# A nanobody against 4a-hydroxytetrahydrobiopterin dehydratase

The nanobody covers a patch of loops, bordered by a helix and β-strands, on 4a-hydroxytetrahydrobiopterin dehydratase from Gammaproteobacteria. The surface mixes aromatic side chains, acidic groups and exposed backbone. Every structure and outcome here is computed, and nothing said about binding has been measured.

Target sequence: MSENNNGDDICSETEIDKYLEKHLTYWVNEGFSICRKYKTSGWQSTLMAVNAVAYLAETCWHHPDLEISYDLVSVRFTNHDAGGVTKKDLEMATRVDQLLSWTPGGDHDSVLVDPPNNIIINR

Starting nanobody (VHH): QVQLQESGGGLVEAGGSLRLSCLGSGLNSKFLIMGWFRQAPGKEREFVASIVTDGGPTNYADSVKGRFTISRDNAKNTVYLQMSSLKPEDTAVYYCAGLDLNLRQVWGQGTQVTVSS

The predicted pose of the binder on its target:
């Protein structure tokens, strides 16, 4: 009898490492969690990133642990009930990356433009 | 300072058994998840087993499932790894690991397990 909620199954170390290598190159496998630190342009950019991630997490009902300082947002995912990194954690990390890393200047097909002075996420 | 201390490593013949222990100590040494990773020479560290400390599930790497058993002594802040049917491929430094209440990863210093053929 299979479980219907495969998103809560712990991913193997090989599965995690391959996923990070292919899709989440700035994220680190910490053992029981995955994490990326986003460098920002300062406090306003940090707060904007935090709020964007918070909105996404609530919409998807899978929440990270966040640490913030003046120009840094650390985003960490783990499934506390399952005891490690699950497919939900990997998908949420991917969606956070897509949300925070997209810029008009990096999108060949975009008619939008980068902001004149500051980029919100620097790395 | 939170610390994890492994013990029980050593030399054992193929097909044999060994029990590793991991004691958590220090201020704020409560963990949400505890478990074991291992690293053989020239290879990346790999997950072995984990236990969610508040009565949650255990998990095992496919390579050890059915041979290794993780358990916890609720009274002693200690996690065990019972290893059976050991193979030369199990030779590695075994690290105890924990995820604390602030979701910080804590690593032990490691204990060598050597399985002779």
């Amino acid at each position: 009898m299979s479980e219907n909620n495969n998103g809560d199954d712990i991913c193997s170390e090989t599965e995690i490492d391959k996923y990070l290598e292919k899709h989440l190159t700035y994220w680190v496998n910490e053992g029981f969690s995955i994490c990326r630190k986003y460098k920002t342009s300062g406090w306003q950019s940090t707060l904007m990133a935090v709020n964007a991630v918070a909105y996404l997490a609530e919409t998807c009902w899978h929440h990270p642990d966040l640490e913030i300082s003046y120009d840094l947002v650390s985003v960490r995912f783990t499934n506390h009930d399952a005891g490690g990194v699950t497919k939900k954690d990997l998908e949420m990390a991917t969606r956070v990356d897509q949300l925070l890393s997209w810029t008009p200047g990096g999108d060949h097909d975009s008619v939008l433009v980068d902001p004149p002075n500051n980029i919100i996420i620097n790395r | 300072q939170v610390q994890l201390q492994e013990s029980g490593g050593g030399l054992v013949e193929a097909g044999g058994s060994l029990r590793l222990s991991c004691l958590g100590s220090g201020l704020n040494s409560k963990f949400l998840i505890m478990g074991w990773f291992r690293q053989a020479p020239g290879k990346e560290r790999e997950f072995v087993a984990s236990i969610v400390t508040d009565g949650g599930p255990t998990n095992y790497a496919d390579s050890v499932k059915g041979r290794f058993t993780i358990s916890r002594d609720n009274a002693k802040n200690t996690v065990y790894l019972q290893m059976s049917s050991l193979k030369p491929e199990d030779t590695a430094v075994y690290y105890c690991a924990g995820l604390d209440l602030n979701l910080r990863q804590v690593w032990g210093q490691g204990t060598q397990v050597t399985v002779s053929s």

Residues are numbered sequentially along each chain, without an antibody numbering scheme. Each design is made from the current lead and compared with it, beginning with the starting nanobody. All substitutions are in the binder.

## The binder face around target F32

S50N, in CDR2, gives a poorer predicted binder. The serine rests against target F32, whereas the asparagine design cannot be placed reliably on the target. A larger polar group may be hard to accommodate beside the aromatic ring. Serine stays.

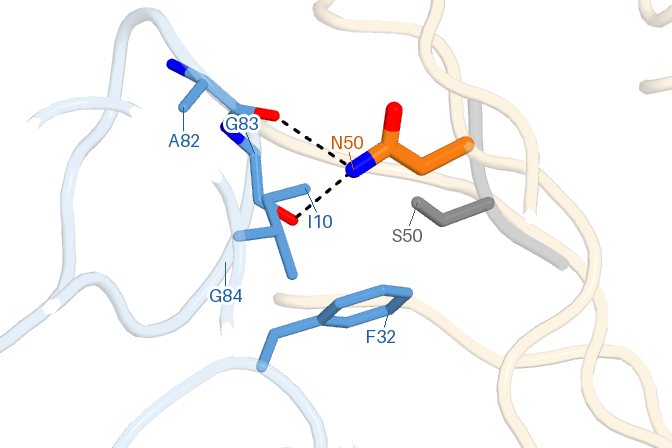
S50N near target I10, F32 and A82, with the old side chain in gray, the new one in orange and target residues in blue. Only one of the repeated predictions is pictured each time, with dashes for its possible hydrogen bonds; the description keeps to bonds found in a majority of the models.

With L99G in CDR3, predicted affinity is lower. The leucine also lies against target F32, and without it no dependable binding mode emerges. Glycine probably costs both nonpolar contact and loop rigidity, and the lead keeps its leucine.

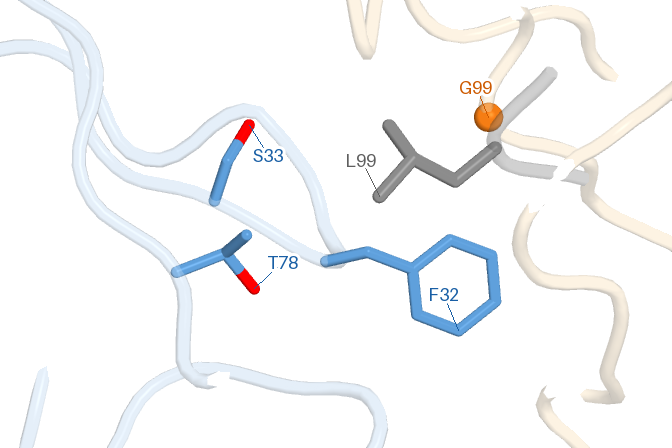
L99G with target F32, S33 and T78.

L101R, also in CDR3, improves predicted binding and becomes the current lead. Neither side chain makes a lasting contact with the target, although binder P57 now meets target A82. Arginine may suit an exposed position near an acidic protein, but the contacts do not explain the gain.

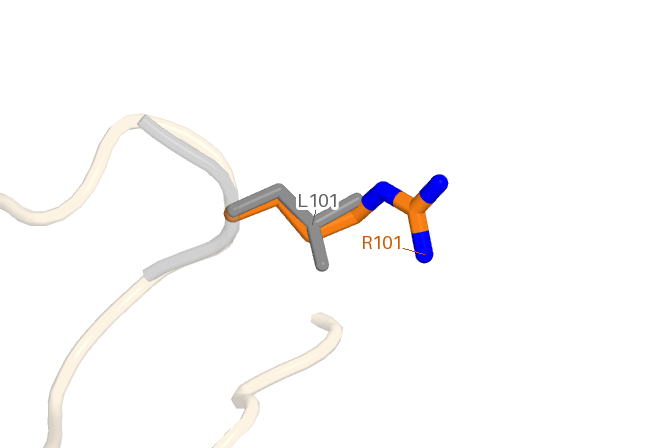
L101R, with no target residue near enough to be drawn.

The CDR2 substitution V52I ranks far lower. Valine only grazes the target loop from H80 to G83, and the isoleucine design has no trustworthy placement. One added carbon appears to be too much here, so a light contact need not mean spare room. Valine is retained.

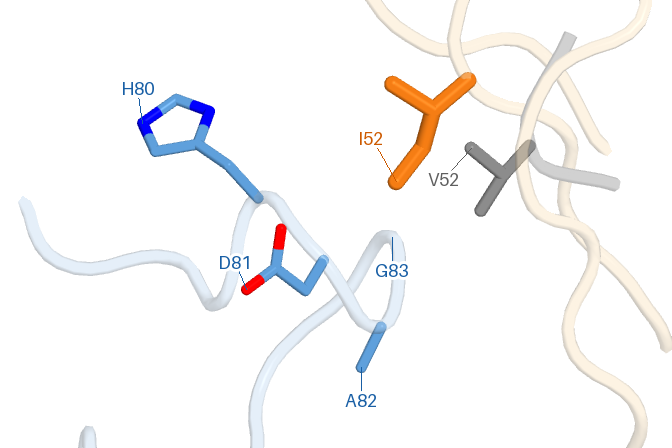
V52I beside target H80, D81, A82 and G83.

Combining L32Q and I33L in CDR1 greatly reduces predicted binding. In the current lead, binder L32 brushes target H80, while binder I33 sits against target F32 and G83. The new design yields no reliable complex and is dropped. Either the added polarity at 32 or the shifted branch at 33 could be responsible.

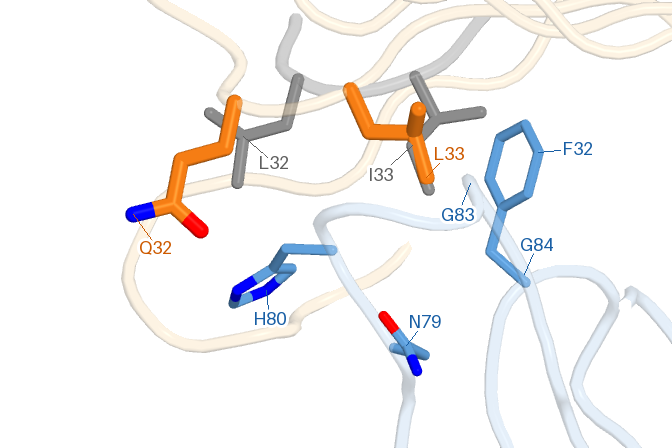
L32Q and I33L near target F32, H80 and G83.

A design carrying I33L in CDR1 and A97G, L99T and R104I in CDR3 is a much poorer predicted binder. Binder I33, A97 and L99 all touch target F32, and binder R104 forms a salt bridge with target E67. The substitutions reshape the nonpolar cluster and remove that charge together, leaving the binding mode uncertain. None can be blamed alone, and none is kept.

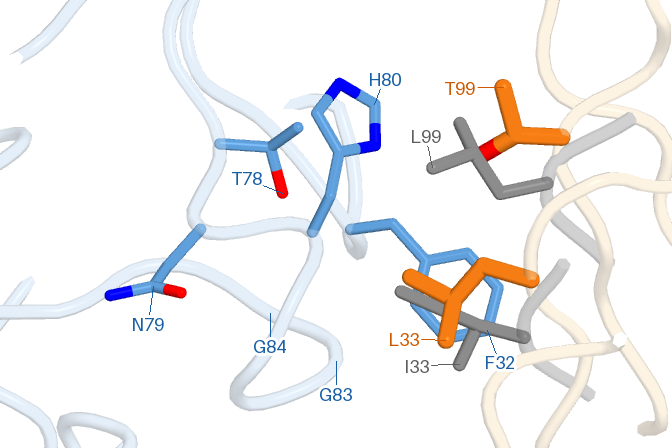
I33L and L99T with target F32, T78, H80 and G83.

Predicted affinity is far lower with N59P in CDR2 and A97P in CDR3. Binder N59 lies against target I10 and hydrogen-bonds to the backbone of target A82, while binder A97 touches target F32. The double-proline design finds no convincing position and is set aside. Proline cannot reproduce the asparagine's hydrogen bond and could distort the backbone at either site.

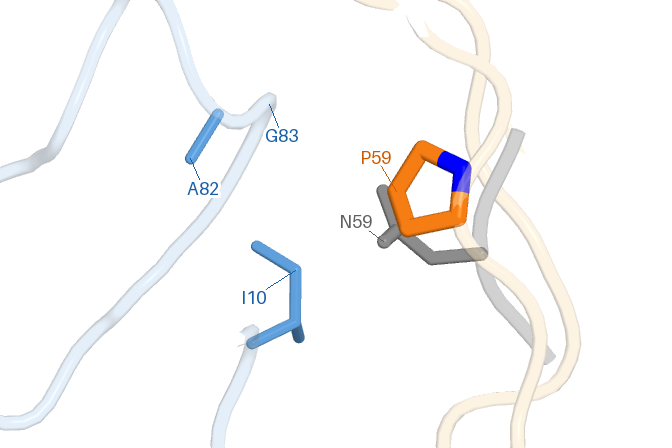
N59P near target I10, A82 and G83.

## CDR3 and its neighbours, along the target's strands and loops

L103S with Q105T, both in CDR3, ranks higher and becomes the current lead. Binder L103 simply leans on target D65. The serine hydrogen-bonds to target D65 and H80, touches R76, and uses its own backbone to bond to target S33. At binder position 105, threonine gives up glutamine's packing against target G31 and F32, but keeps the hydrogen bond to the F32 backbone and adds one to that of E30.

Binder framework residues F37 and W107 also gain contact with target E13 and G31, respectively. The added hydrogen bonds plausibly help, though the two substitutions cannot be credited separately.

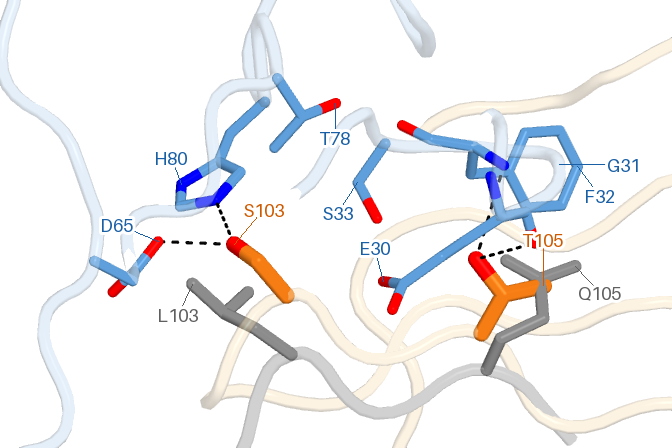
L103S and Q105T with target E30, F32, S33, D65 and H80.

Together, L32H and G35Y in CDR1, S50E in CDR2 and L99T in CDR3 are expected to hurt badly. In the current lead, binder L32 meets target H80, and binder G35, S50 and L99 surround target F32. S50 also bonds to the target G83 backbone, and L99 reaches target T78. No credible complex is predicted after the change. Bulk and charge beside the F32 ring are plausible causes, but neither is isolated, and the lead stands.

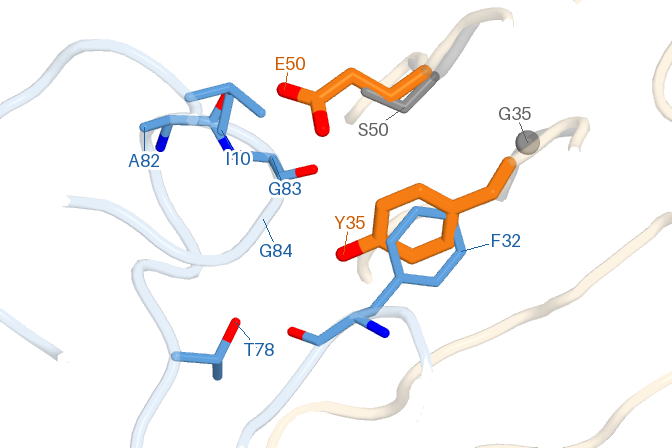
S50E and G35Y, laid onto the earlier design's pose, near target I10, F32, T78 and G83.

D100T in CDR3 leaves predicted binding essentially unchanged. Neither aspartate nor threonine holds a contact with the target. Nearby binder N102 gains a hydrogen bond to target E67 without evident benefit, and the substitution is not adopted at this point.

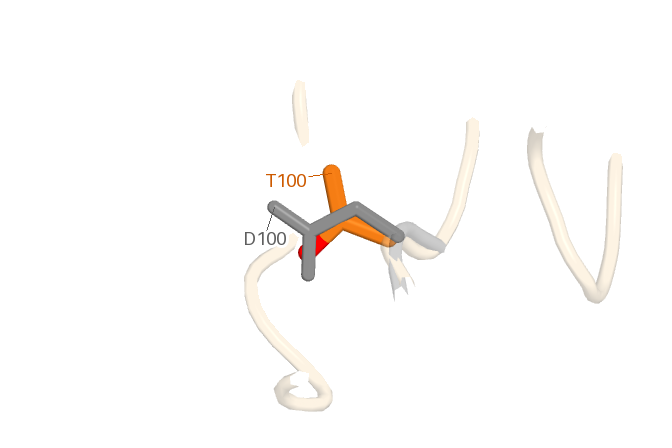
D100T, with no target residue within drawing range.

N102S, in the same loop, ranks about level with the current lead, which stays. Asparagine and serine both skim target D65, E67 and R76. Either small polar side chain seems acceptable at this charged edge.

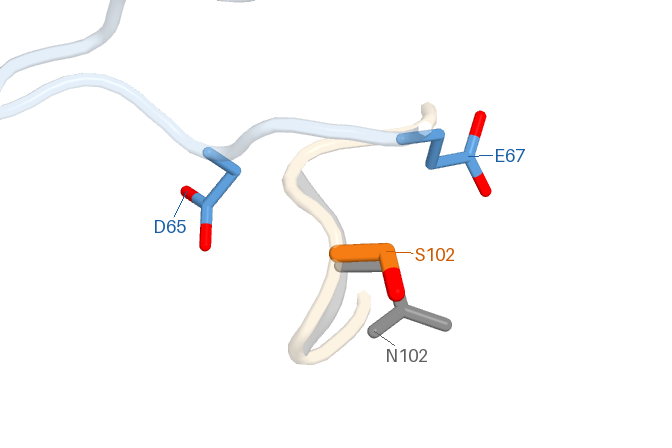
N102S beside target D65 and E67.

Predicted affinity is about the same with L32M in CDR1. Methionine rests against target H80 just as leucine does, which suggests that either nonpolar side chain can supply this contact. The lead keeps leucine.

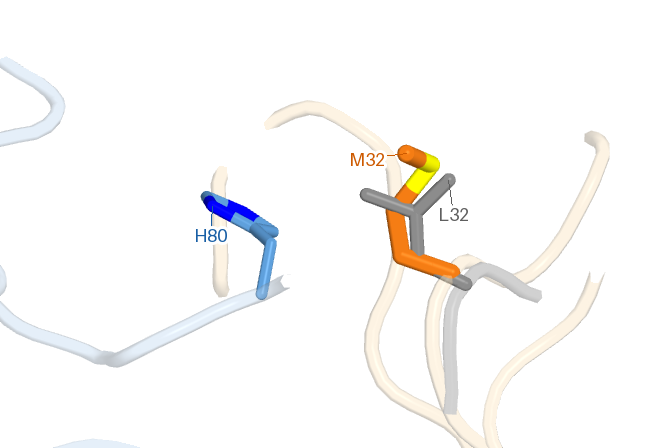
L32M next to target H80.

The CDR3 pair R104Y and T105L makes a far poorer predicted binder. Tyrosine replaces the salt bridge to target E67 with a neutral hydrogen bond and packing, and removes a like-charge approach to target R76. Leucine touches target E30 and F32 but loses threonine's hydrogen bonds to their backbone.

Further contacts disappear between binder F37 and target E13, binder S50 and target G83, and binder L99 and target T78. Losing the polar anchors may unseat the wider interface, although their separate roles are unresolved. Both substitutions are discarded.

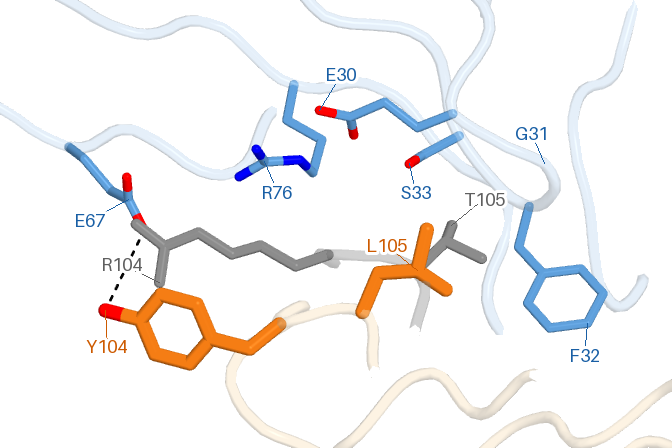
R104Y and T105L with target E30, F32, E67 and R76.

Predicted binding is improved by P57R in CDR2 combined with D100T, N102S and S103G in CDR3, and all four enter the current lead. Where proline only brushes target D81, arginine forms a salt bridge with target D9, bonds to the D8 backbone and lies against A82. Binder position 100 still has no lasting contact, and 102 remains marginal. Glycine at 103 sheds serine's side-chain contacts but keeps the backbone bond to target S33.

D100T and N102S each make little difference alone, so the arginine's fit to the acidic loop is an appealing explanation. No design tests P57R by itself, however.

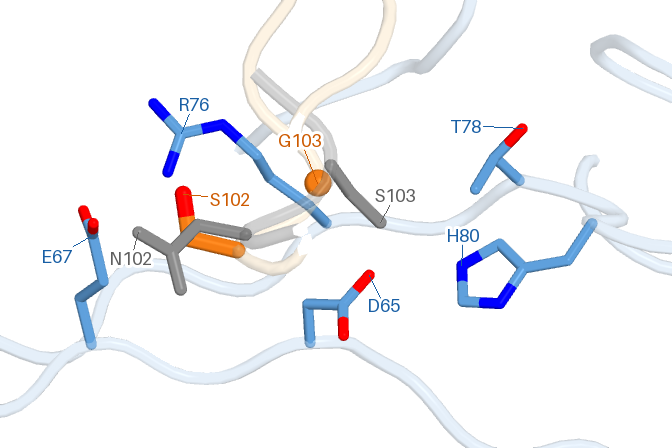
N102S and S103G near target D65, E67, R76 and H80.

## The surface between target F32 and the H80 loop

S50F in CDR2 with L99Y in CDR3 ranks far below the current lead. Phenylalanine spreads over target I10, F32, A82 and G83 but lacks serine's bond to the G83 backbone. Tyrosine keeps leucine's contacts with target F32 and T78, reaches R76 and hydrogen-bonds to D65. The backbone of binder G103 also gains a bond to target R76.

Meanwhile, binder F47 leaves target I10, and binder R57 loses its links to target D8 and D9. The larger rings may wedge that side of the interface open, and neither is kept.

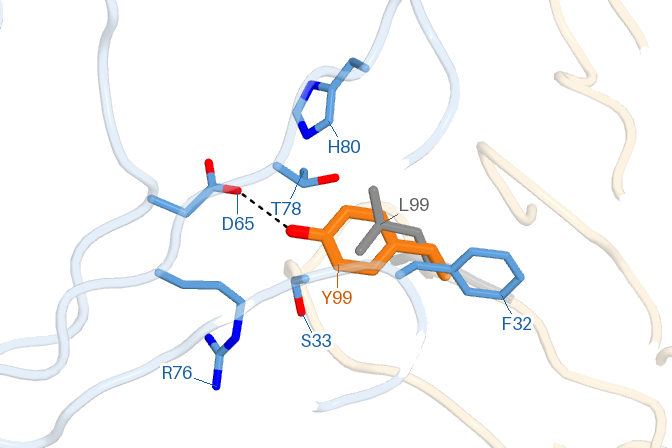
L99Y with target F32, D65, R76 and T78.

I33R in CDR1 sharply reduces predicted binding. Arginine keeps isoleucine's contacts with target F32 and G83, and adds hydrogen bonds to target T78 and H80 and to the backbone of N79, H80 and G83. Yet binder R57 loses its hold on target D8, D9 and A82. Burying a long, charged side chain here probably costs more than the new bonds return, so isoleucine stays.

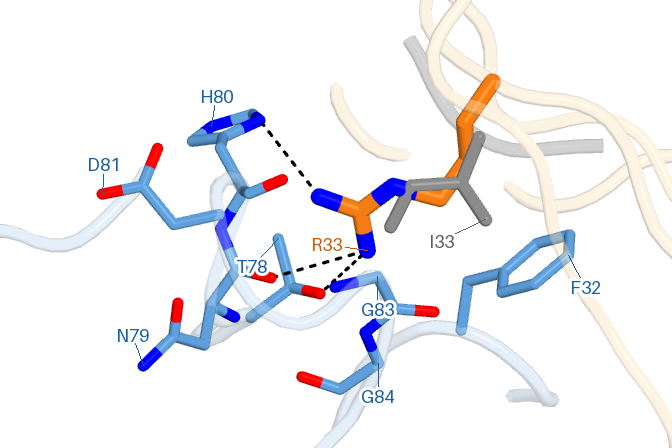
I33R among target F32, T78, N79, H80 and G83.

With V52Y in CDR2, predicted affinity is much lower. Tyrosine turns valine's light touch into hydrogen bonds with the backbone of target D81, A82 and G83. However, binder F47 loses contact with target I10, and binder S50 and R57 lose their bonds to target G83 and D8. As with isoleucine, a larger residue seems to prevent CDR2 from seating properly. Valine remains.

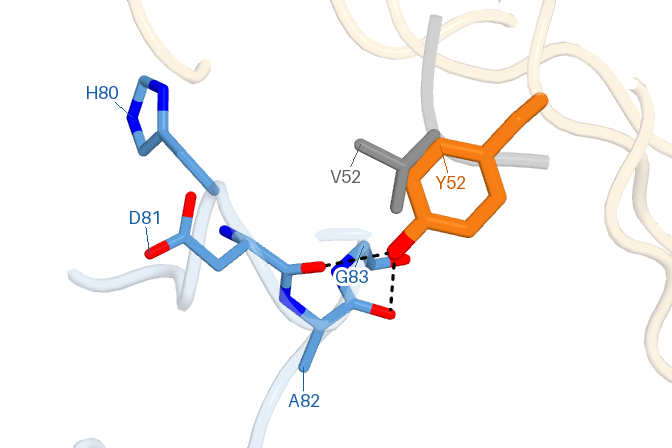
V52Y against target H80, D81, A82 and G83.

G103Y in CDR3 gives a better predicted binder and is carried forward. The backbone bond to target S33 survives, and the new ring lies across target P64, D65, R76, F77, T78 and H80. Binder I33 and V52 also gain contact with target H80 and D81, respectively. This site accepts leucine, serine and glycine, but tyrosine appears to use the available surface more fully without displacing other anchors.

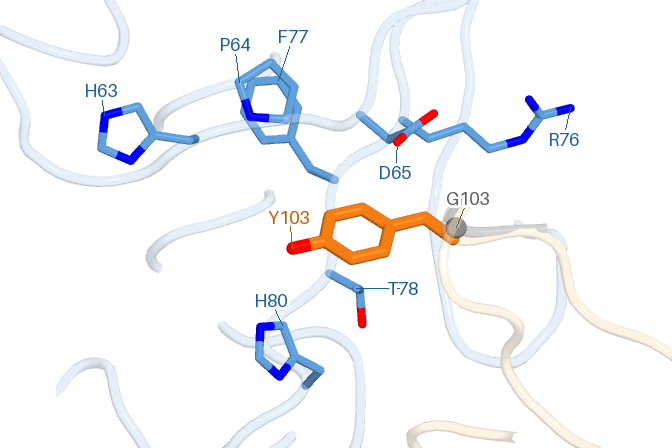
G103Y with target P64, D65, R76, F77, T78 and H80.

## What the target wants from a binder

The G103Y design is the best overall. Relative to the start it carries P57R, D100T, L101R, N102S, L103Y and Q105T. It ranks far higher than the starting nanobody, and its interface is predicted with confidence.

Final nanobody: QVQLQESGGGLVEAGGSLRLSCLGSGLNSKFLIMGWFRQAPGKEREFVASIVTDGGRTNYADSVKGRFTISRDNAKNTVYLQMSSLKPEDTAVYYCAGLTRSYRTVWGQGTQVTVSS

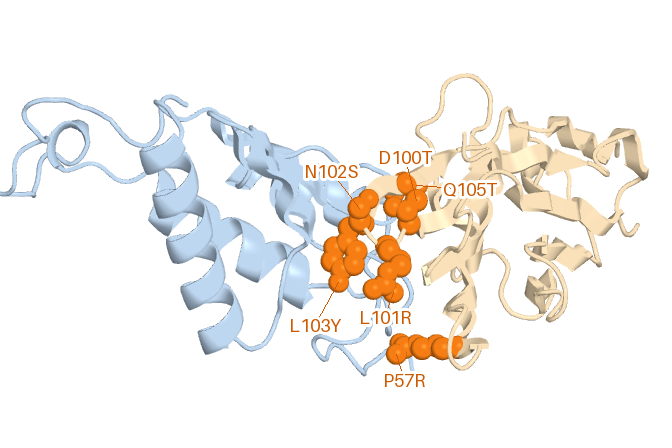
The whole final complex, with the target in pale blue, the binder in pale orange and side chains that differ from the start as orange spheres.

The predictions favor a close-fitting, uncharged cradle for target F32, formed by binder I33, F37, S50, A97 and L99. Position 50 does best with serine, whose small hydroxyl can reach the target G83 backbone, and position 52 with nothing larger than valine. The place for an aromatic ring is binder position 103, over the target's strands and H80.

Around this core, the favored designs match charges and satisfy exposed backbone. Binder R57 pairs with target D9, R104 with target E67, and framework R45 with target E13. Binder N59 bonds to the target A82 backbone, and T105 to that of E30 and F32. Several of these preferences come from combined substitutions or untested residues, so their individual weights are uncertain. Binder positions 100 and 102 tolerate the small polar replacements tried, 32 accepts leucine or methionine, and 101 does better with arginine than leucine for reasons that remain unclear.

The predictions argue against stripping nonpolar contact from target F32, placing charge beside it, crowding the H80–G83 loop, or giving up the polar anchors at binder 104 and 105 together. Extra local contacts are not expected to help when they cost established ones elsewhere, especially those between CDR2 and target D8 and D9.